# Nanobody substitutions against an ArsR-family regulator

The target is an ArsR-family DNA-binding transcriptional regulator from Verrucomicrobiota, possibly just one domain of it.

Target sequence: MKQYEHPELDSVDIANVLQALADPCRLQIVRHLLESPEQEFACNEFPIEGAKATRSHHFQILRGAGIIRTRVDGTKCMTSLRREELDQRFPGLVAFLTQSAASPASV

Starting nanobody, numbered sequentially along the chain: QVQLQESGGGLVQAGGSLRLSCAASGNISSFFLMGWYRQAPGKEREFVAGILRGRAIYADSVKGRFTISRDNAKNTVYLQMNSLKPEDTAVYYCAALRLSDMKFYWGQGTQVTVSS

This is the structural model for those sequences.
């Protein structure tokens, strides 16, 4: 079965994550995942534009920064947030991002 | 909506220093990240330094040479760049990520040129 490679998160620093997020398309992918942080989505379910190769490049960058996991499920590529590993590597980061993405400004 | 204005770029000799400023419209303490990216000709834009939830974060290539700080009263972030190298030559962009809309805001960029 085909597998995607993912870095061990102890080899990723926060600067790599910040670099990966600095693109409108990649930020939209992450936003979509943060709305349902425990779910997987098929790679074609993300509201992003671009040719197939360009979209694949964005997912590759996010995988390389340790943000997402991709697994093959039959003919589909399923993408999810590496939530627990990100919480261990960067305590509080995912919870903070999830709270901000899901909540209107309260104070 | 959010506007960012850089200043302080210029030409400097290797080993020299520059201080960049970025003034923001709006409350900079509300940003998840505020800081600096840079882009050299023919390269992708790369992270340089930022304040993330009140903590300073640096790319490995600038640690020990660059210092980021902020003044909340002036809504301004500063990048002190010391021991500059020709490899630091790039357009430097002020950047802010606001989580309420999950959007990066960018300044127009300021040129930093380090001559040998």

All structures and binding effects here are computed predictions, not laboratory observations.

## Round 1: L97Y

Each round alters the template, the best design so far. Binder L97, in the CDR3 loop, only grazes target L27. What happens with tyrosine there?

Prediction: The variant scores far below the template, with no reliable pose. Losing so slight a contact hardly explains this; the larger ring may not fit.

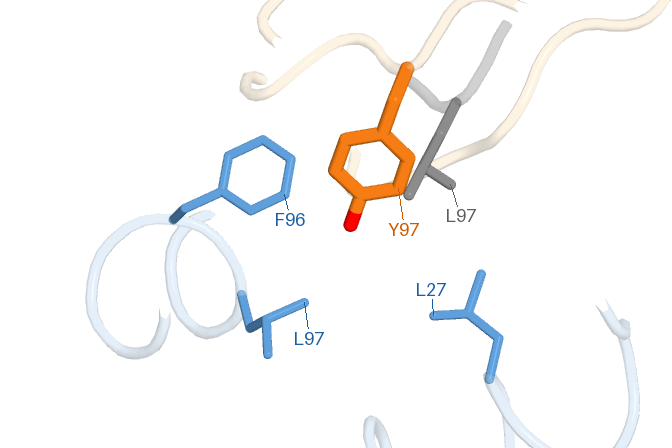
L97Y near target L27, F96 and L97, with the old side chain gray, the new one orange and target residues blue. Only one of the repeated predictions is pictured each time, with dashes for its possible hydrogen bonds; the description keeps to bonds found in a majority of the models.

## Round 2: L99R and D101N

In CDR3, L99 packs against target F96 and L97, while D101 makes a backbone hydrogen bond with target R31. How do arginine and asparagine compare?

Prediction: The pair ranks higher and becomes the template. R99 keeps target F96 and adds a backbone hydrogen bond with S100, N101 retains the R31 bond, and binder F104 gains target L27. The added contacts may help, though neither substitution is isolated.

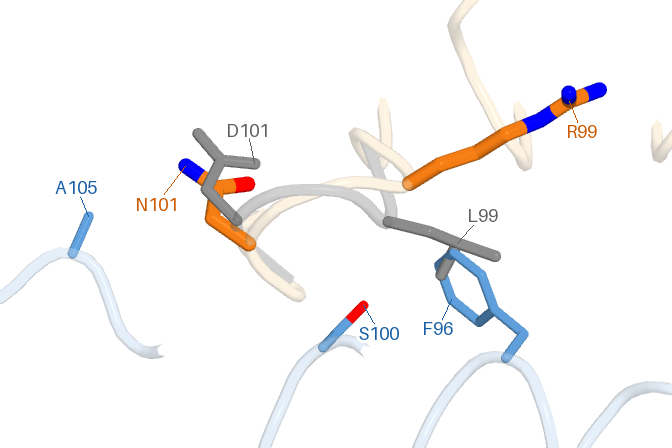
L99R and D101N near target F96, S100 and A105.

## Round 3: R98S and F104Y

CDR3's R98 brushes target F96, and F104 lies against target L21, A22 and L27. What follows from shortening one and giving the other a hydroxyl?

Prediction: The variant ranks level with the template, which stays. S98 remains peripheral. Y104 keeps the packing and hydrogen-bonds to the target's L18 backbone, perhaps only repaying the cost of burying its hydroxyl.

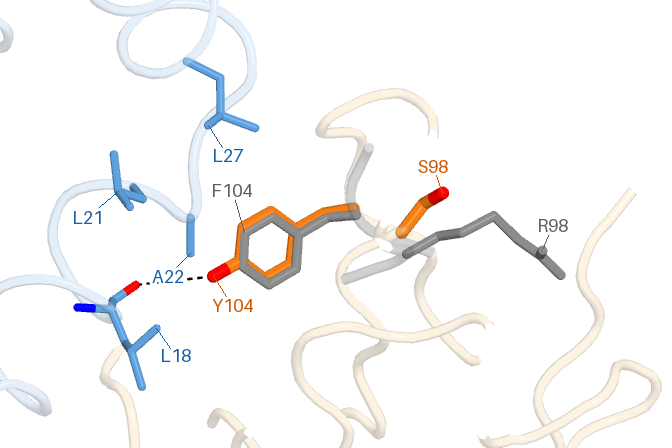
F104Y and R98S, with target L18, L21, A22 and L27.

## Round 4: F32G and F104Y

F32, in CDR1, rests on target L93 and F96. What if glycine replaces it while tyrosine again replaces F104, beside target L21, A22 and L27?

Prediction: This is expected to be a far weaker binder, without a convincing pose. Since Y104 was tolerated before, suspicion falls on glycine, which has no side chain to cover the target's hydrophobic surface.

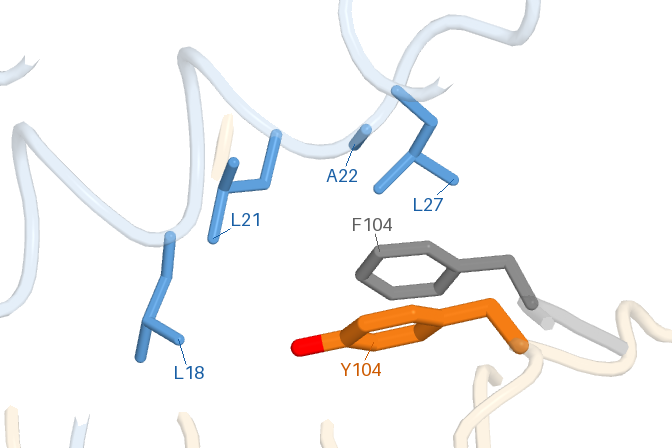
F104Y beside target L18, L21, A22 and L27.

## Round 5: L33S

CDR1's L33 packs against target L18. How does a small, polar serine fare there?

Prediction: It ranks far lower, and no dependable pose emerges. This lone substitution suggests that the leucine's hydrophobic bulk matters, for covering target L18 or for supporting the loop.

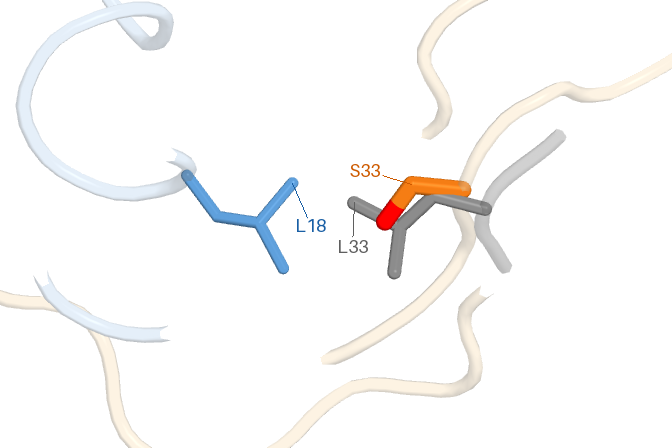
L33S beside target L18.

## Round 6: R98G and M102Q

In CDR3, R98 skims target F96, while M102 contacts target L27, V30, L97 and S100. What do glycine and glutamine do?

Prediction: The score is about the same, so the template stands. G98 stays marginal. Q102 packs on target F96, L97 and S100, hydrogen-bonding to S100 and the other two's backbones, while binder R99 loses F96. Polar gains may offset lost hydrophobic packing.

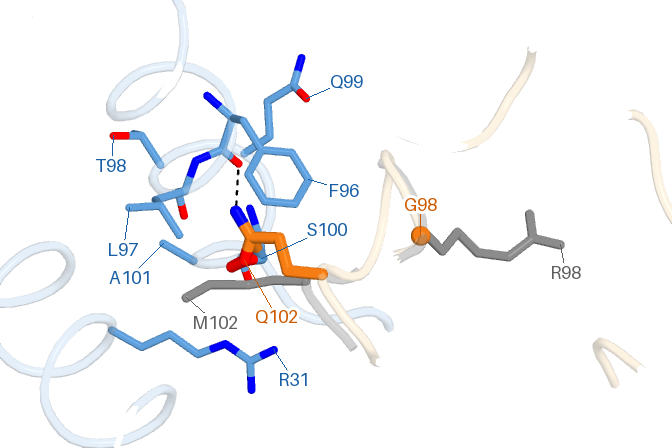
M102Q and R98G, with target R31, F96, L97 and S100.

## Round 7: L33R and R99W

Binder L33 covers target L18, and R99 meets target F96 and S100. How do arginine at 33 and tryptophan at 99 rank?

Prediction: They rank far below the template, with no credible pose. A charge against target L18 is plausibly costly, in keeping with the serine result, but tryptophan may contribute.

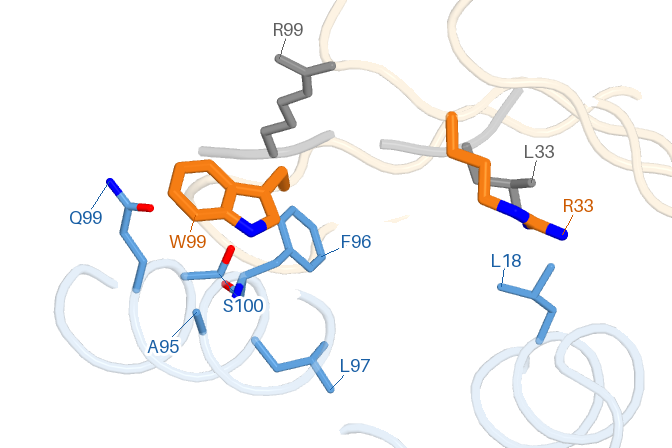
R99W and L33R, with target L18, F96 and S100.

## Round 8: F32R and M102L

Binder F32 touches target L93 and F96; M102 touches target L27, V30, L97 and S100. What comes of arginine and leucine, respectively?

Prediction: Expected binding is essentially unchanged, and the template is kept. R32 holds only target F96, perhaps through its long aliphatic stem. L102 packs on target L27, R31 and L97 and makes a backbone hydrogen bond with R31, possibly compensating.

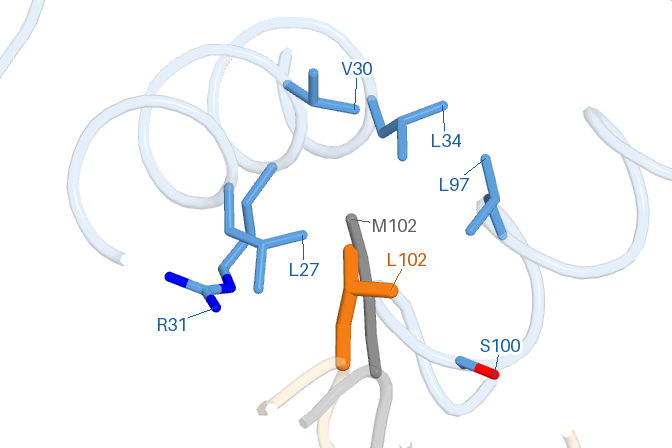
M102L among target L27, V30, R31 and L97.

## Round 9: I57M and F104R

I57, in CDR2, contacts target I14 and A15, and F104 covers target L21, A22 and L27. Where do methionine and arginine leave the design?

Prediction: It scores far lower and lacks a trustworthy pose. Putting arginine's charge on a nonpolar patch seems the likelier cause, although methionine is not tested alone.

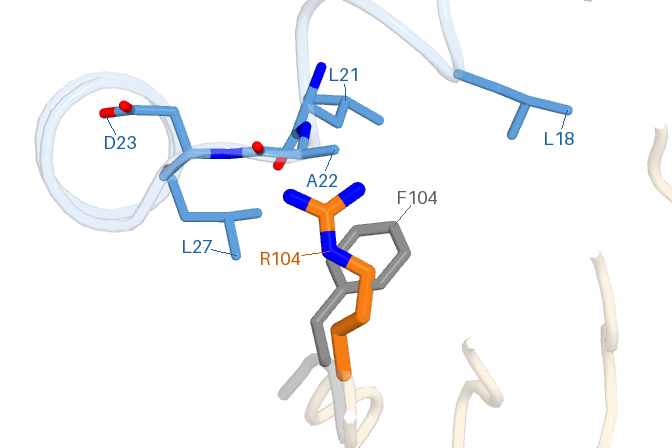
F104R near target L21, A22 and L27.

## Round 10: L52S and R99F

CDR2's L52 leans on target I14, and binder R99 meets target F96 and S100. What about serine at 52 and phenylalanine at 99?

Prediction: A much weaker binder is expected, its placement uncertain. Serine may uncover target I14, or the rigid ring may suit position 99 poorly.

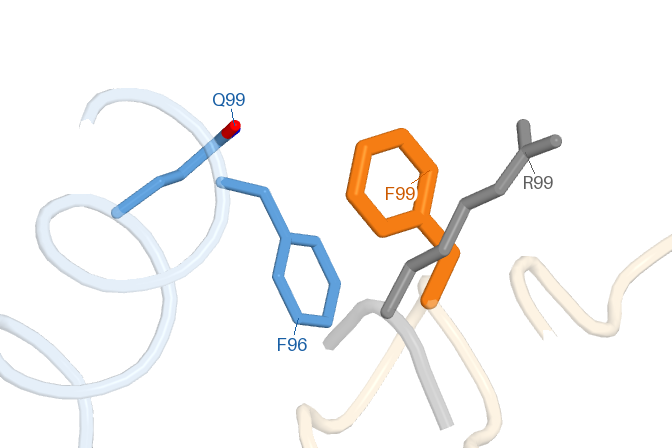
R99F near target F96 and Q99.

## Round 11: F32P and L97H

Binder F32 lies on target L93 and F96, and binder L97 now also packs on F96. How do proline at 32 and histidine at 97 behave?

Prediction: The variant ranks far lower, with no settled pose. Proline could distort CDR1, and histidine, like tyrosine earlier, puts a polar ring where leucine was.

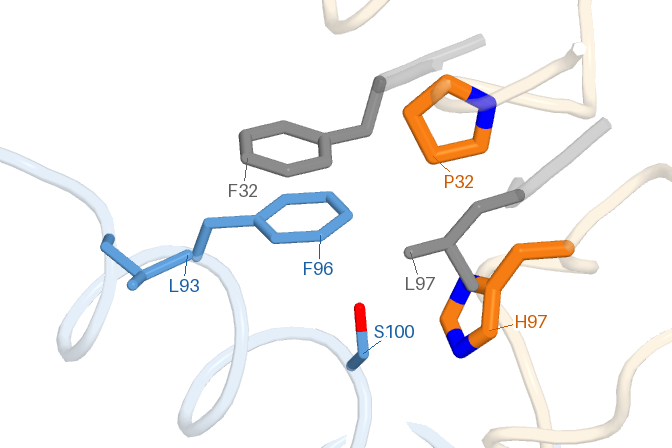
F32P and L97H near target L93, F96 and S100.

## Round 12: R99H and F104I

Binder R99 engages target F96 and S100, while F104 spans target L21, A22 and L27. What changes with histidine and isoleucine?

Prediction: The pair scores far below the template and cannot be placed confidently. Branched isoleucine may be a poor stand-in for a flat ring, but histidine could equally be responsible.

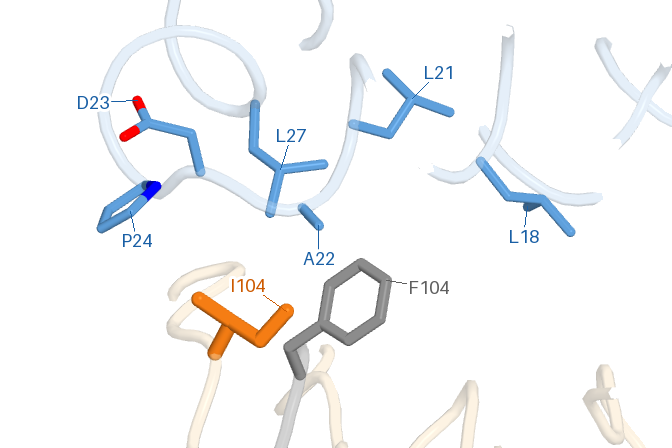
F104I near target L21, A22 and L27.

## Round 13: F32W and L97P

Binder F32 and L97 share target F96, with F32 also reaching L93. What if they become tryptophan and proline?

Prediction: Much weaker binding is expected, and no pose is reliable. Proline may disrupt the base of CDR3, obscuring whether tryptophan fits.

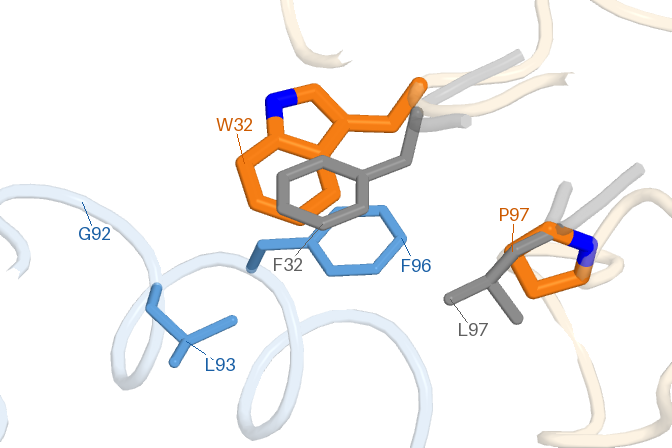
F32W and L97P near target G92, L93 and F96.

## Round 14: F32Y and M102A

Binder F32 sits on target L93 and F96, and M102 reaches target L27, V30, L97 and S100. How do tyrosine and alanine compare?

Prediction: This design scores above the template and replaces it. Y32 preserves the ring's contacts. A102 touches target F96 and makes a backbone hydrogen bond with R31, while binder R99 loses its F96 packing. Alanine may let the loop settle differently, but the credit cannot be divided.

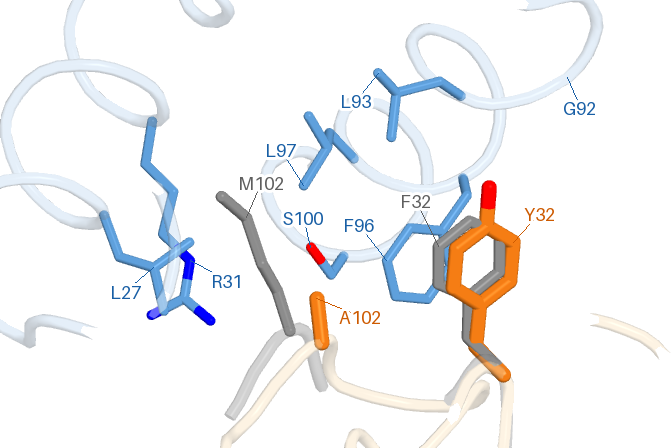
M102A and F32Y, with target R31, L93 and F96.

## Round 15: Y32L and A102M

Binder Y32 covers target L93 and F96; A102 meets target R31 and F96. What does leucine do, with methionine restored at 102?

Prediction: The variant ranks lower. L32 touches only target F96, and M102 only target L97. Binder R53 gains F96 and I57 gains target A15, but binder L97 loses F96. Giving up target L93 and position 102's bond to R31 may outweigh those gains.

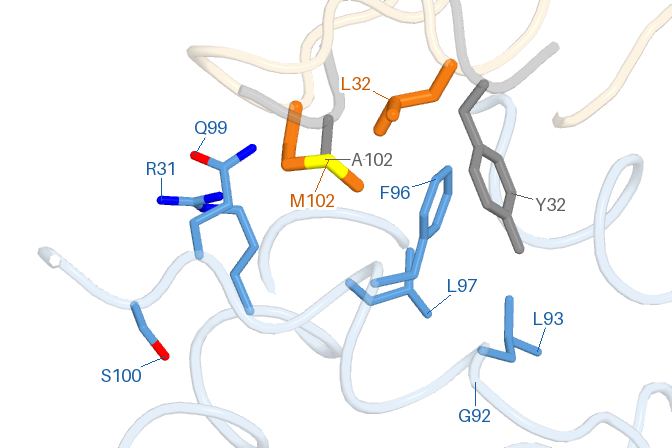
A102M and Y32L, with target R31, L93, F96 and L97.

## Round 16: Y32F and R99L

Binder Y32 contacts target L93 and F96, which R99 now only brushes. What happens when both revert to their starting residues?

Prediction: A weaker binder is expected, and the pose shifts. F32 meets target F96, L97 and S100; L99 meets target L97, S100 and A101. CDR2 gains packing, but binder Y37 loses its packing on target L18, and hydrogen bonds from binder E44 to target H57 and binder R53 to target P91 disappear. Those losses may explain the drop.

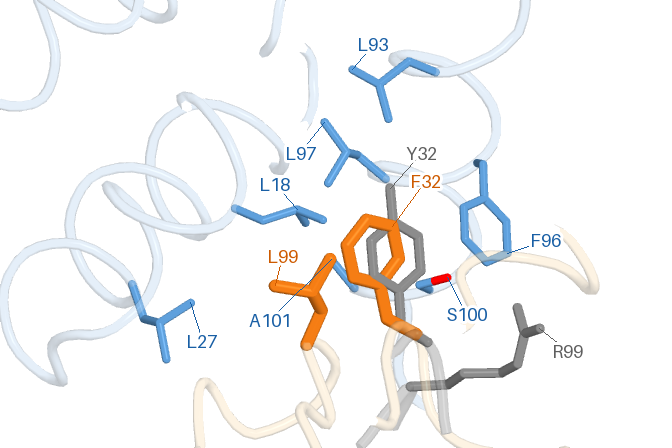
Y32F and R99L, with target L93, F96, L97 and S100.

## Round 17: Y58D

CDR2's Y58 has only glancing contact with target A15. What does a negatively charged aspartate do there?

Prediction: It ranks higher and is carried forward as the template. D58 is just as marginal against target A15, so the contacts do not explain the gain.

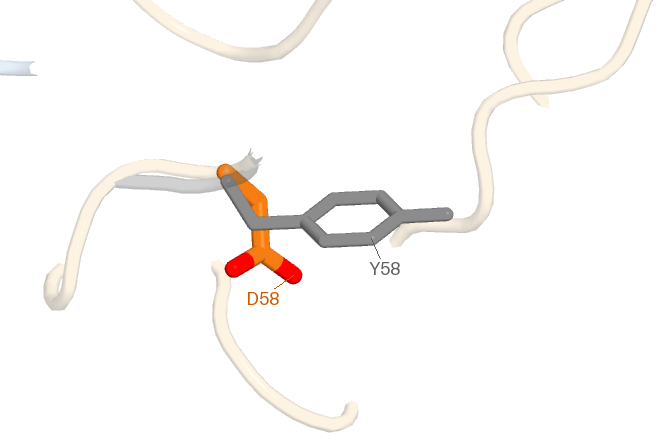
Y58D, with no target residue near enough to draw.

## Round 18: R53Y and L97Y

CDR2's R53 hydrogen-bonds to the target's P91 backbone, and binder L97 packs on target F96. How does tyrosine fare at both?

Prediction: The variant scores far below the template, without a dependable pose. L97Y alone did likewise on the starting design, so R53Y cannot be judged separately.

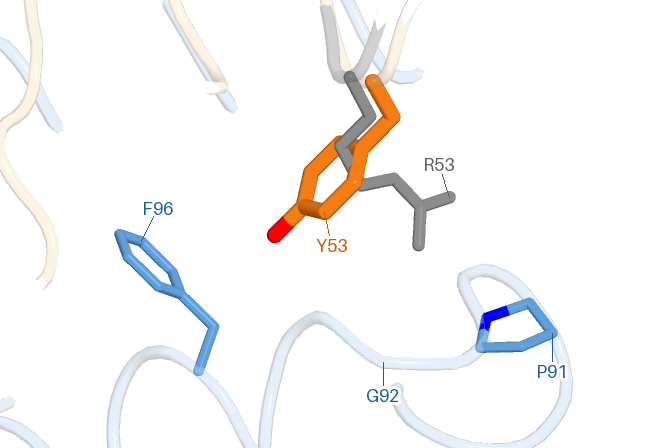
R53Y near target P91, G92 and F96.

## What the target wants

The best design comes from round 17 and carries F32Y, Y58D, L99R, D101N and M102A. It ranks far higher than the start, with a moderately confident predicted interface.

Final sequence: QVQLQESGGGLVQAGGSLRLSCAASGNISSFYLMGWYRQAPGKEREFVAGILRGRAIDADSVKGRFTISRDNAKNTVYLQMNSLKPEDTAVYYCAALRRSNAKFYWGQGTQVTVSS

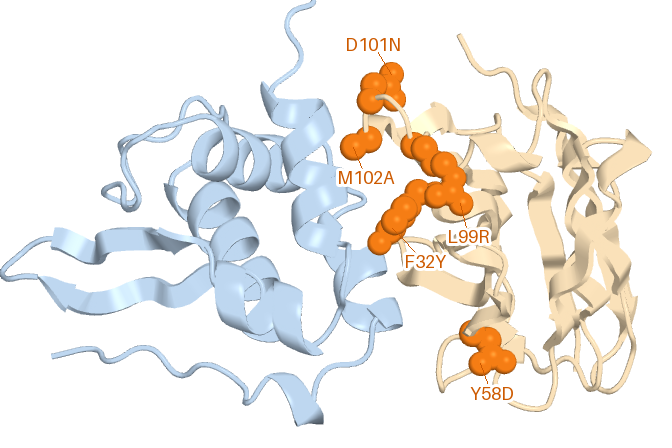
The final complex, with the target pale blue, the binder pale orange and substituted side chains as orange spheres.

The predictions favor hydrophobic cover for two target patches. Around target I14, A15, L18, L21 and A22, they favor leucine at binder position 33 and an aromatic ring at 104. Binder L52 and I57 and the framework's Y37, F47 and W106 complete this face, though none is tested alone. At target L93 and F96, they favor tyrosine at binder 32 and leucine at 97.

Polar links surround that packing: binder E44 to target H57, R53 to target P91, and N101 and A102 through backbone bonds with target R31. The best combination also has arginine at binder 99 and aspartate at 58, while 98 and 102 tolerate varied side chains.

The modelled results argue most directly against serine at binder 33 and tyrosine at 97. Paired substitutions also caution against charge at 33 or 104, glycine or proline at 32, and rings at 99.